Substitutions in a minibinder against a bacterial IS200-like transposase

The starting design is a 93-residue minibinder that lays its third strand alongside a strand of the target, a bacterial transposase IS200-like domain-containing protein. All structures and binding outcomes here are computed predictions, and none is a laboratory measurement.

Target sequence: MPRPLHISYKNAFYHITSRGHRKEKIFYDDKDKKTFIQKLDEAFRKYDITCYAYCLMDNHYHLFIKTAKPNISLVLHYLNTSYANWFCTRYQL

Starting design: MEIYIMRIERGKDKKGKPRVFIDFYKKEEKDNPAVEMFFQDKELAEFVIKAILEKMKRNGITVKKVKTEESDNKEITEYEIEASEDEFESLFQ

In silico complex, binder last:
């Protein structure tokens, strides 16, 4: 039985953008950006993501990634939760 | 007016695949880049670099190449950019 081709999901490319609420900074210093990159690497390993590009700016970021599975929501949830927890702990929010 | 540096590091990852890092920072704040970019594709990186440099020229932003350094594993190119904060941010809209 031929399997349906999930090329759009299996090999899907995503341009992800995210911005701080009311244009507030997501990253205050390089340690914040480097920590985000570390958590990005963790998420990519955990969910088998290929990263083609990223751009980190103080108040938003862009990711250009490819997923192997239809799991983009899980990836973003993991990333956003782990960084938000670290950010809130660092800045006592 | 501020002096920004666009620092481009062209190299290869552990598997020998081309990758490019690009940092933008105020000259006096080298350890705190305002923009950090990564590309796992040399062609994509060169397209983006060209687009940014052309946008600077179209907008009358002074830019000049001020450093080229090559080692066994990587090439560093730096551009000096004279721009107001608003002009600089407009490059990344």
């Amino acid at each position: 039985m031929p399997r349906p081709l999930h090329i759009s999901y299996k090999n899907a490319f995503y341009h992800i953008t995210s911005r701080g609420h009311r244009k507030e900074k997501i990253f205050y210093d390089d340690k914040d950006k480097k920590t985000f990159i570390q958590k990005l690497d963790e998420a990519f390993r955990k969910y088998d993501i290929t990263c083609y590009a990223y751009c980190l700016m103080d108040n938003h970021y862009h990711l250009f990634i490819k997923t192997a599975k239809p799991n983009i929501s899980l990836v973003l949830h993991y990333l956003n939760t782990s960084y938000a927890n670290w950010f809130c702990t660092r800045y006592q929010l | 007016m501020e002096i920004y540096i666009m620092r481009i590091e062209r190299g290869k990852d552990k598997k020998g695949k081309p990758r490019v890092f690009i940092d933008f920072y105020k000259k006096e704040e080298k350890d705190n880049p305002a923009v950090e970019m990564f590309f796992q594709d040399k062609e994509l990186a060169e397209f983006v670099i060209k687009a940014i440099l052309e946008k600077m020229k179209r907008n009358g932003i002074t830019v000049k190449k001020v450093k080229t350094e090559e080692s066994d594993n990587k090439e560093i190119t730096e551009y000096e950019i004279e721009a107001s904060e608003d002009e600089f941010e407009s490059l990344f809209q």

Backbone hydrogen bonds pair binder Glu36, Phe38 and Gln40 with target Leu56, Tyr54 and Tyr52, respectively. Binder Val35 and Phe92 rest against target Met57, Met37 against target Cys55, and Phe39 against target Ala53, while Phe38 covers target Cys51, Ala53 and Tyr54. At the polar end of the site, binder Asn32, Pro33 and Glu36 meet a patch formed by target Asp29, Asp30, Lys33 and Lys34. Each mutant is built from and compared with the reference, the best design so far.

1. A34S with E36F ranks worse than the starting design, which stays the reference. Binder position 34 only grazes the target as either residue. Phe36 gains nonpolar contact with target Ile37, Tyr54 and Leu56, but gives up the salt bridge to target Lys34 and the packing against Lys33. That trade may be the cost, though the substitutions are not separated.

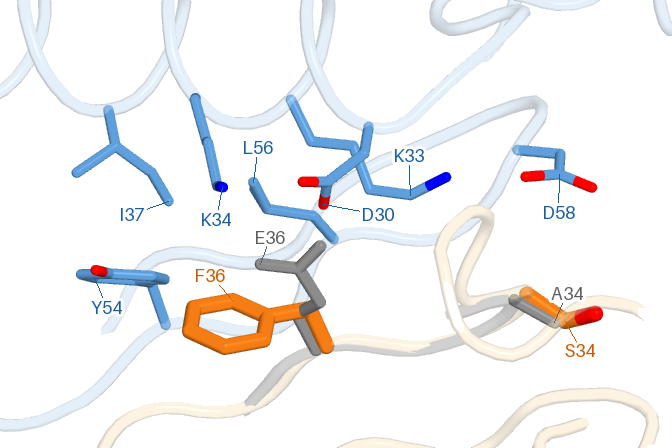
E36F and A34S near target Lys33, Lys34, Ile37, Tyr54 and Leu56, with old side chains gray, new ones orange and target residues blue. In every panel, a dashed line is a polar contact in that particular model; the discussion ignores those that don't recur across predictions.

2. D31N with F39I is predicted to boost binding, and both substitutions enter the reference. Binder residue 31 still just brushes target Asp30, and Ile39 touches target Ala53 more lightly than phenylalanine does. The contacts do not explain the gain, although removing a negative charge near Asp30 could contribute.

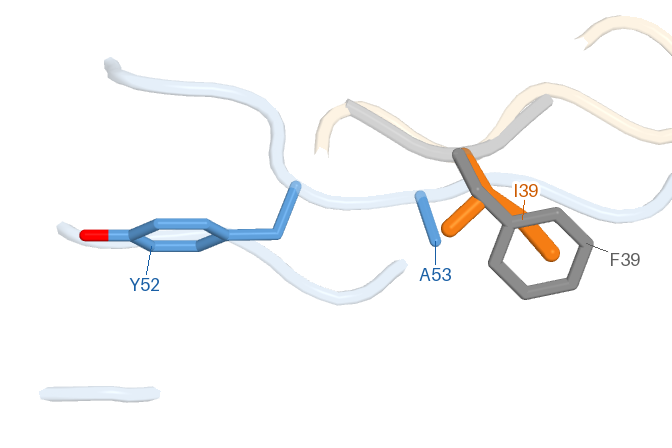
F39I beside target Tyr52 and Ala53.

3. P33Y with M37D ranks far worse. In the reference, binder Pro33 sits against target Asp30 and Met37 against target Cys55, whereas the mutant cannot be placed reliably on the target. Losing proline may loosen the loop, and aspartate would bring a charge into a nonpolar contact. Either could be responsible.

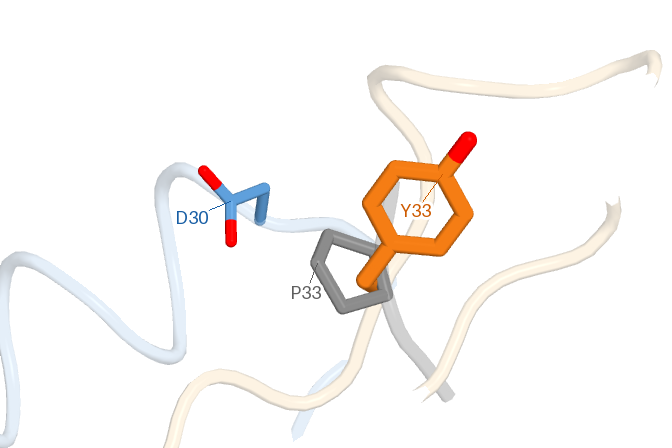
P33Y near target Asp30, with the mutant overlaid on the reference pose.

4. For V35L with E36D, predicted affinity is much lower. Binder Leu35 reaches target Cys55 as well as Met57, but binder Phe92 loses its contact with Met57, perhaps crowded out. The shorter Asp36 keeps its backbone bond and forms a salt bridge with target Lys33 instead of Lys34, while no longer packing against Lys33.

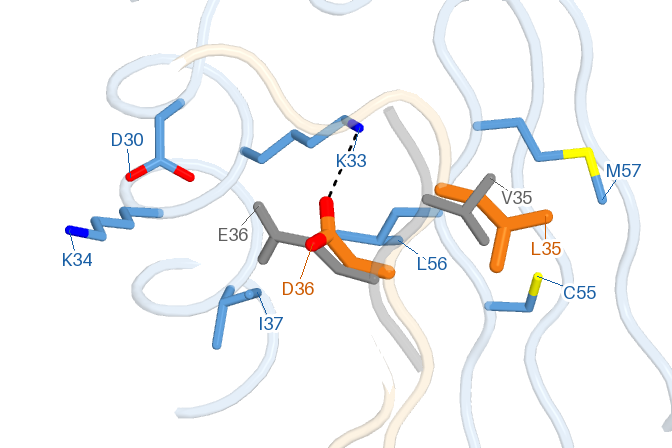
E36D and V35L with target Lys33, Lys34, Cys55 and Met57.

5. N32E with Q40Y is predicted to diminish binding sharply. Binder Glu32 loses asparagine's hydrogen bond to the backbone of target Asp30, and its charge probably suits that acidic stretch poorly. Tyr40 adds contact with target Cys51 and Tyr54, including a hydrogen bond to the latter. However, binder Phe38 comes off Cys51, suggesting that the rings compete for space.

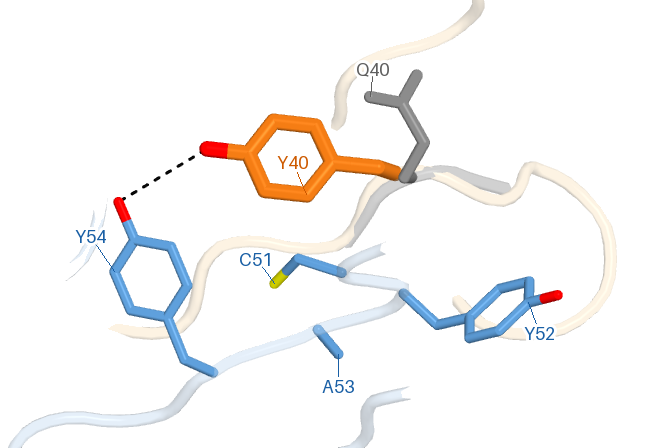
Q40Y with target Cys51, Tyr52 and Tyr54.

6. F38V with Q40H ranks much worse. Both binder positions keep their backbone bonds, but Val38 retains only target Tyr54 as a partner, leaving target Cys51 to His40. A small branched side chain plausibly covers this surface less well than a phenyl ring, though the histidine may share the blame.

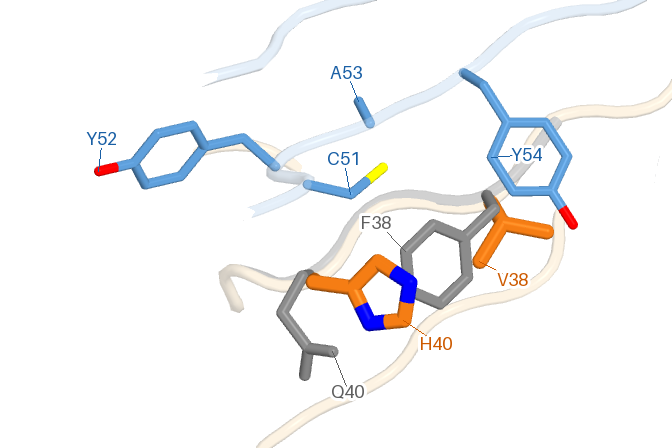
F38V and Q40H along target Cys51 to Tyr54.

7. A34Y alone gives a far lower predicted affinity. Like alanine, binder Tyr34 only skims target Lys33, Leu56, Met57 and Asp58, so the contacts offer no explanation. There may be too little room for a large ring at this point in the strand.

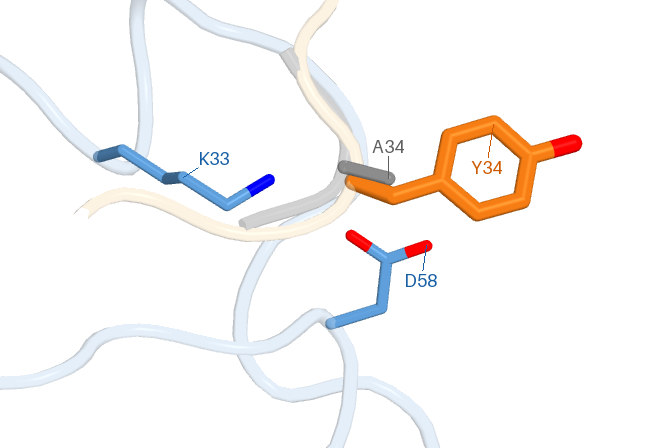
A34Y near target Lys33 and Asp58.

8. F38R is predicted to diminish binding greatly. Binder Arg38 keeps the backbone bond and packing with target Tyr54 but loses Cys51. Farther away, binder Asn32 and Pro33 let go of target Asp30, and Glu36 stops packing against target Lys33. This single substitution isolates the value of Phe38, whose nonpolar ring probably helps seat the whole strand.

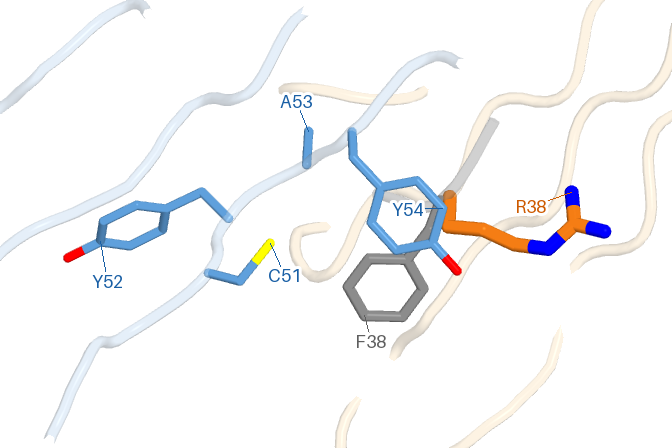
F38R beside target Cys51, Ala53 and Tyr54.

9. E36R ranks better and joins D31N and F39I in the reference. Binder Glu36 pairs with target Lys34 but lies near the like-charged Asp30. Arg36 reverses this, forming a salt bridge with Asp30 and lying near Lys34, while keeping the Lys33 packing and the Leu56 backbone bond. Binder Phe38 also regains contact with target Ala53. In this mixed patch, Asp30 appears to be the more rewarding partner.

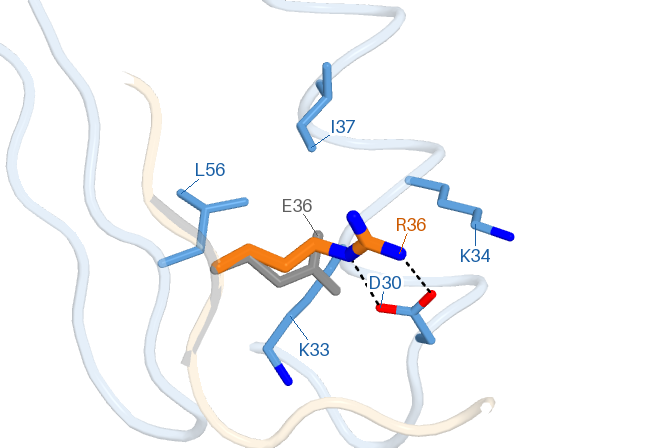
E36R among target Asp30, Lys33, Lys34 and Leu56.

10. With N32R, predicted affinity is lower than for the new reference. The hydrogen bond from binder residue 32 moves from the backbone of target Asp30 to that of Tyr28, and binder Arg36 no longer lies against target Lys33. The short asparagine seems to position this loop better.

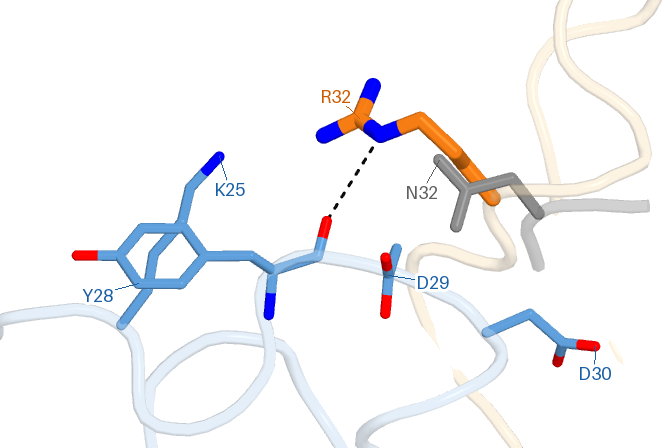
N32R near target Tyr28, Asp29 and Asp30.

11. E54A leaves predicted binding essentially unchanged and is not kept. Binder position 54 lies in the first helix and has no lasting contact with the target as either residue, which fits the neutral result.

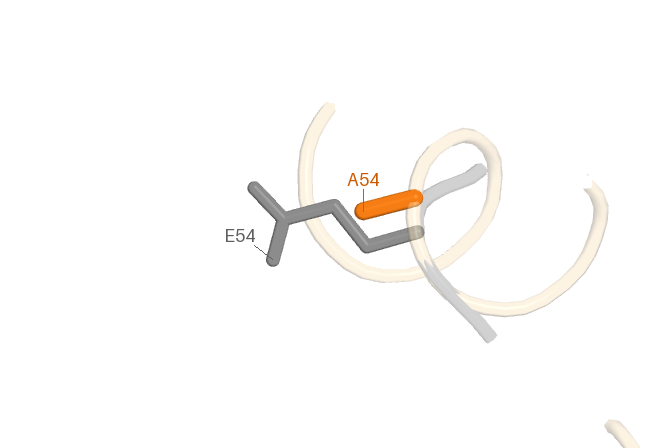
E54A, with no target residue near enough to draw.

12. N31D with F92R ranks worse. Arg92, in the binder's second helix, still leans on target Met57, but a charged group is probably a poorer match for methionine than an aromatic ring. Binder Asp31 restores a negative charge near target Asp30, and Arg36 shifts its packing from target Lys33 to Ile37. Either substitution could account for the decline.

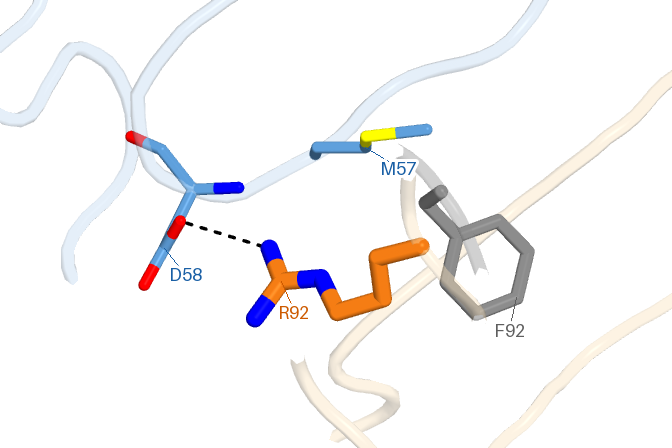
F92R beside target Met57 and Asp58.

13. N32R with Q40F is predicted to diminish binding severely. Binder Arg32 finds no stable partner, and Pro33 slips off target Asp30. Phe40 spreads over target Cys51, Tyr52 and Tyr54 while binder Phe38 loses Cys51, as happens with Tyr40. The drop exceeds that of N32R alone, suggesting an added cost from the ring.

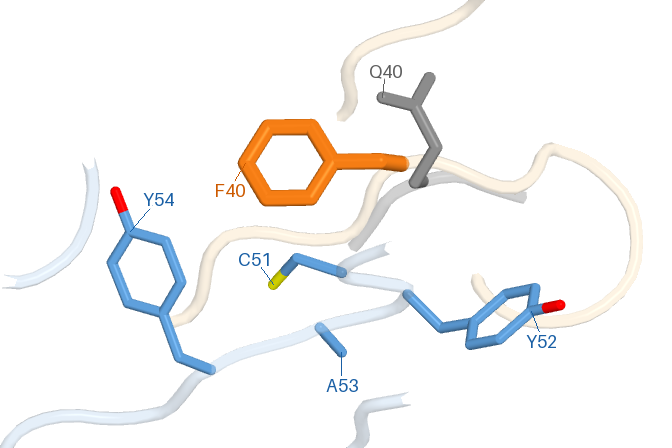
Q40F with target Cys51, Tyr52 and Tyr54.

14. N32R with D41V has a lower predicted affinity. Binder Arg32 loses the bond to target Asp30 and merely brushes Asp29, while Val41 gains only a glancing contact with target Tyr52. The outcome resembles N32R alone, so the valine offers no evident rescue.

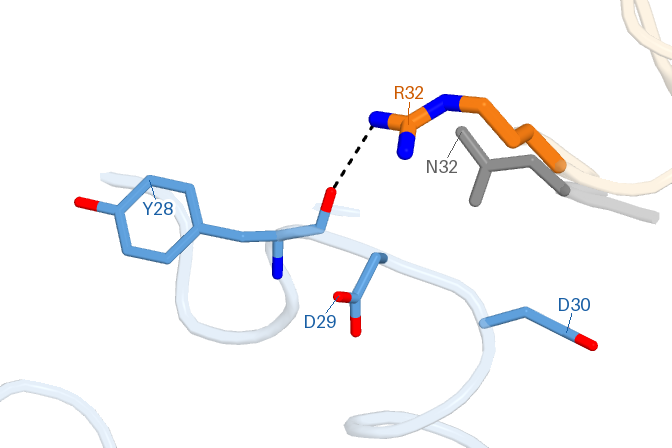
N32R alongside target Tyr28, Asp29 and Asp30.

15. P33K with Q40F ranks far worse. The binder's new Lys33 hydrogen-bonds through its backbone to target Asp30 and Lys33, but Asp30 loses both its bond from binder Asn32 and its salt bridge with Arg36. Proline's rigidity may be what aligns those residues. Binder Phe40 again widens its contact, this time without taking Phe38 off target Cys51, so competition between the rings cannot be a general explanation.

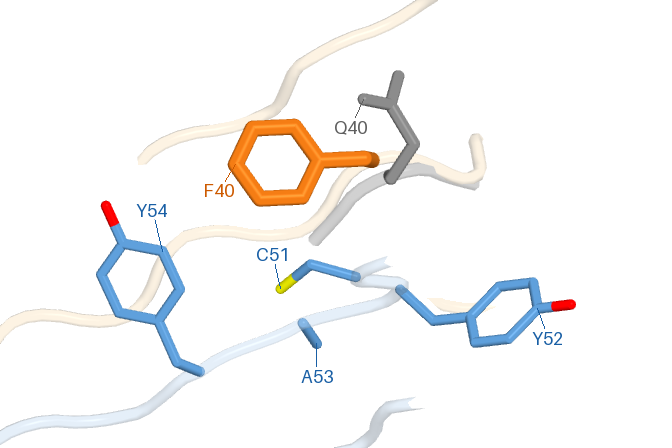
Q40F along target Cys51 to Tyr54.

16. For N31D with M37E, predicted affinity is far lower, and no dependable bound arrangement emerges. Binder Met37 covers target Cys55 in the reference, and both mutants with an acid there lack a reliable pose. This points to a penalty for burying charge, although each carries a second substitution.

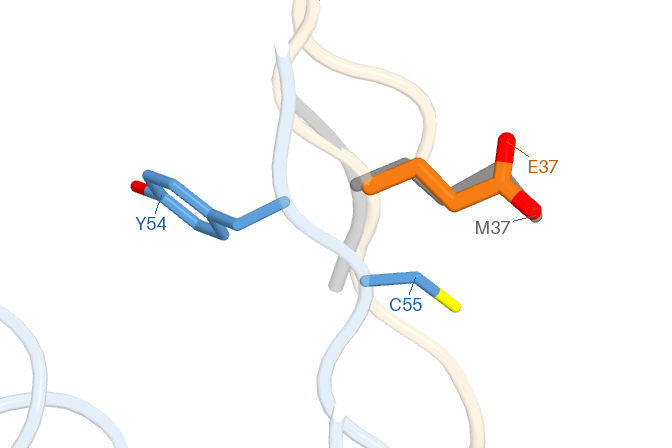
M37E near target Tyr54 and Cys55.

The best design is mutant 9, carrying D31N, F39I and E36R. It ranks far better than the start, and its interface is predicted with confidence.

Final design: MEIYIMRIERGKDKKGKPRVFIDFYKKEEKNNPAVRMFIQDKELAEFVIKAILEKMKRNGITVKKVKTEESDNKEITEYEIEASEDEFESLFQ

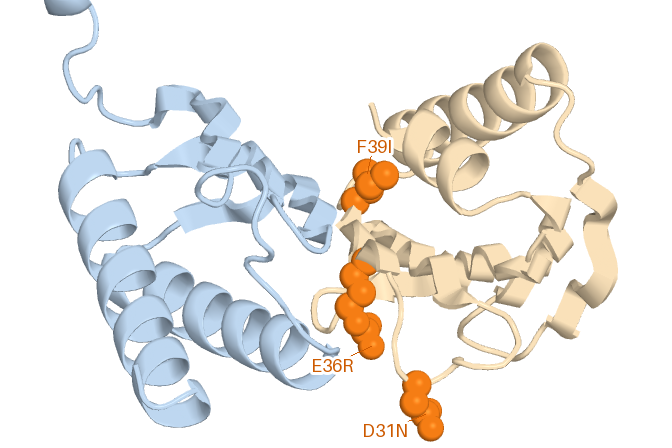
The final complex, with the target pale blue, the binder pale orange and side chains that differ from the start as orange spheres.

The predictions favor a binder that pairs its backbone with target Tyr52, Tyr54 and Leu56 and covers that strand with nonpolar side chains. Binder Phe38 over target Cys51, Ala53 and Tyr54 has the clearest support. Paired substitutions also suggest keeping Met37 on target Cys55, and Val35 and Phe92 on target Met57. Around target Asp30, the preferred binder residues are a long, positive Arg36, a short, hydrogen-bonding Asn32 and probably a rigid Pro33. Asn31 and Ile39 are favored as a pair.

The predictions argue against bulk at binder position 34, acids at 37, small or charged replacements at 38, and rings in place of Gln40, although positions 37 and 40 are only tested in combination. Added contact does not by itself raise predicted affinity, especially when existing contacts with target Asp30, Cys51 or Met57 are lost along the way.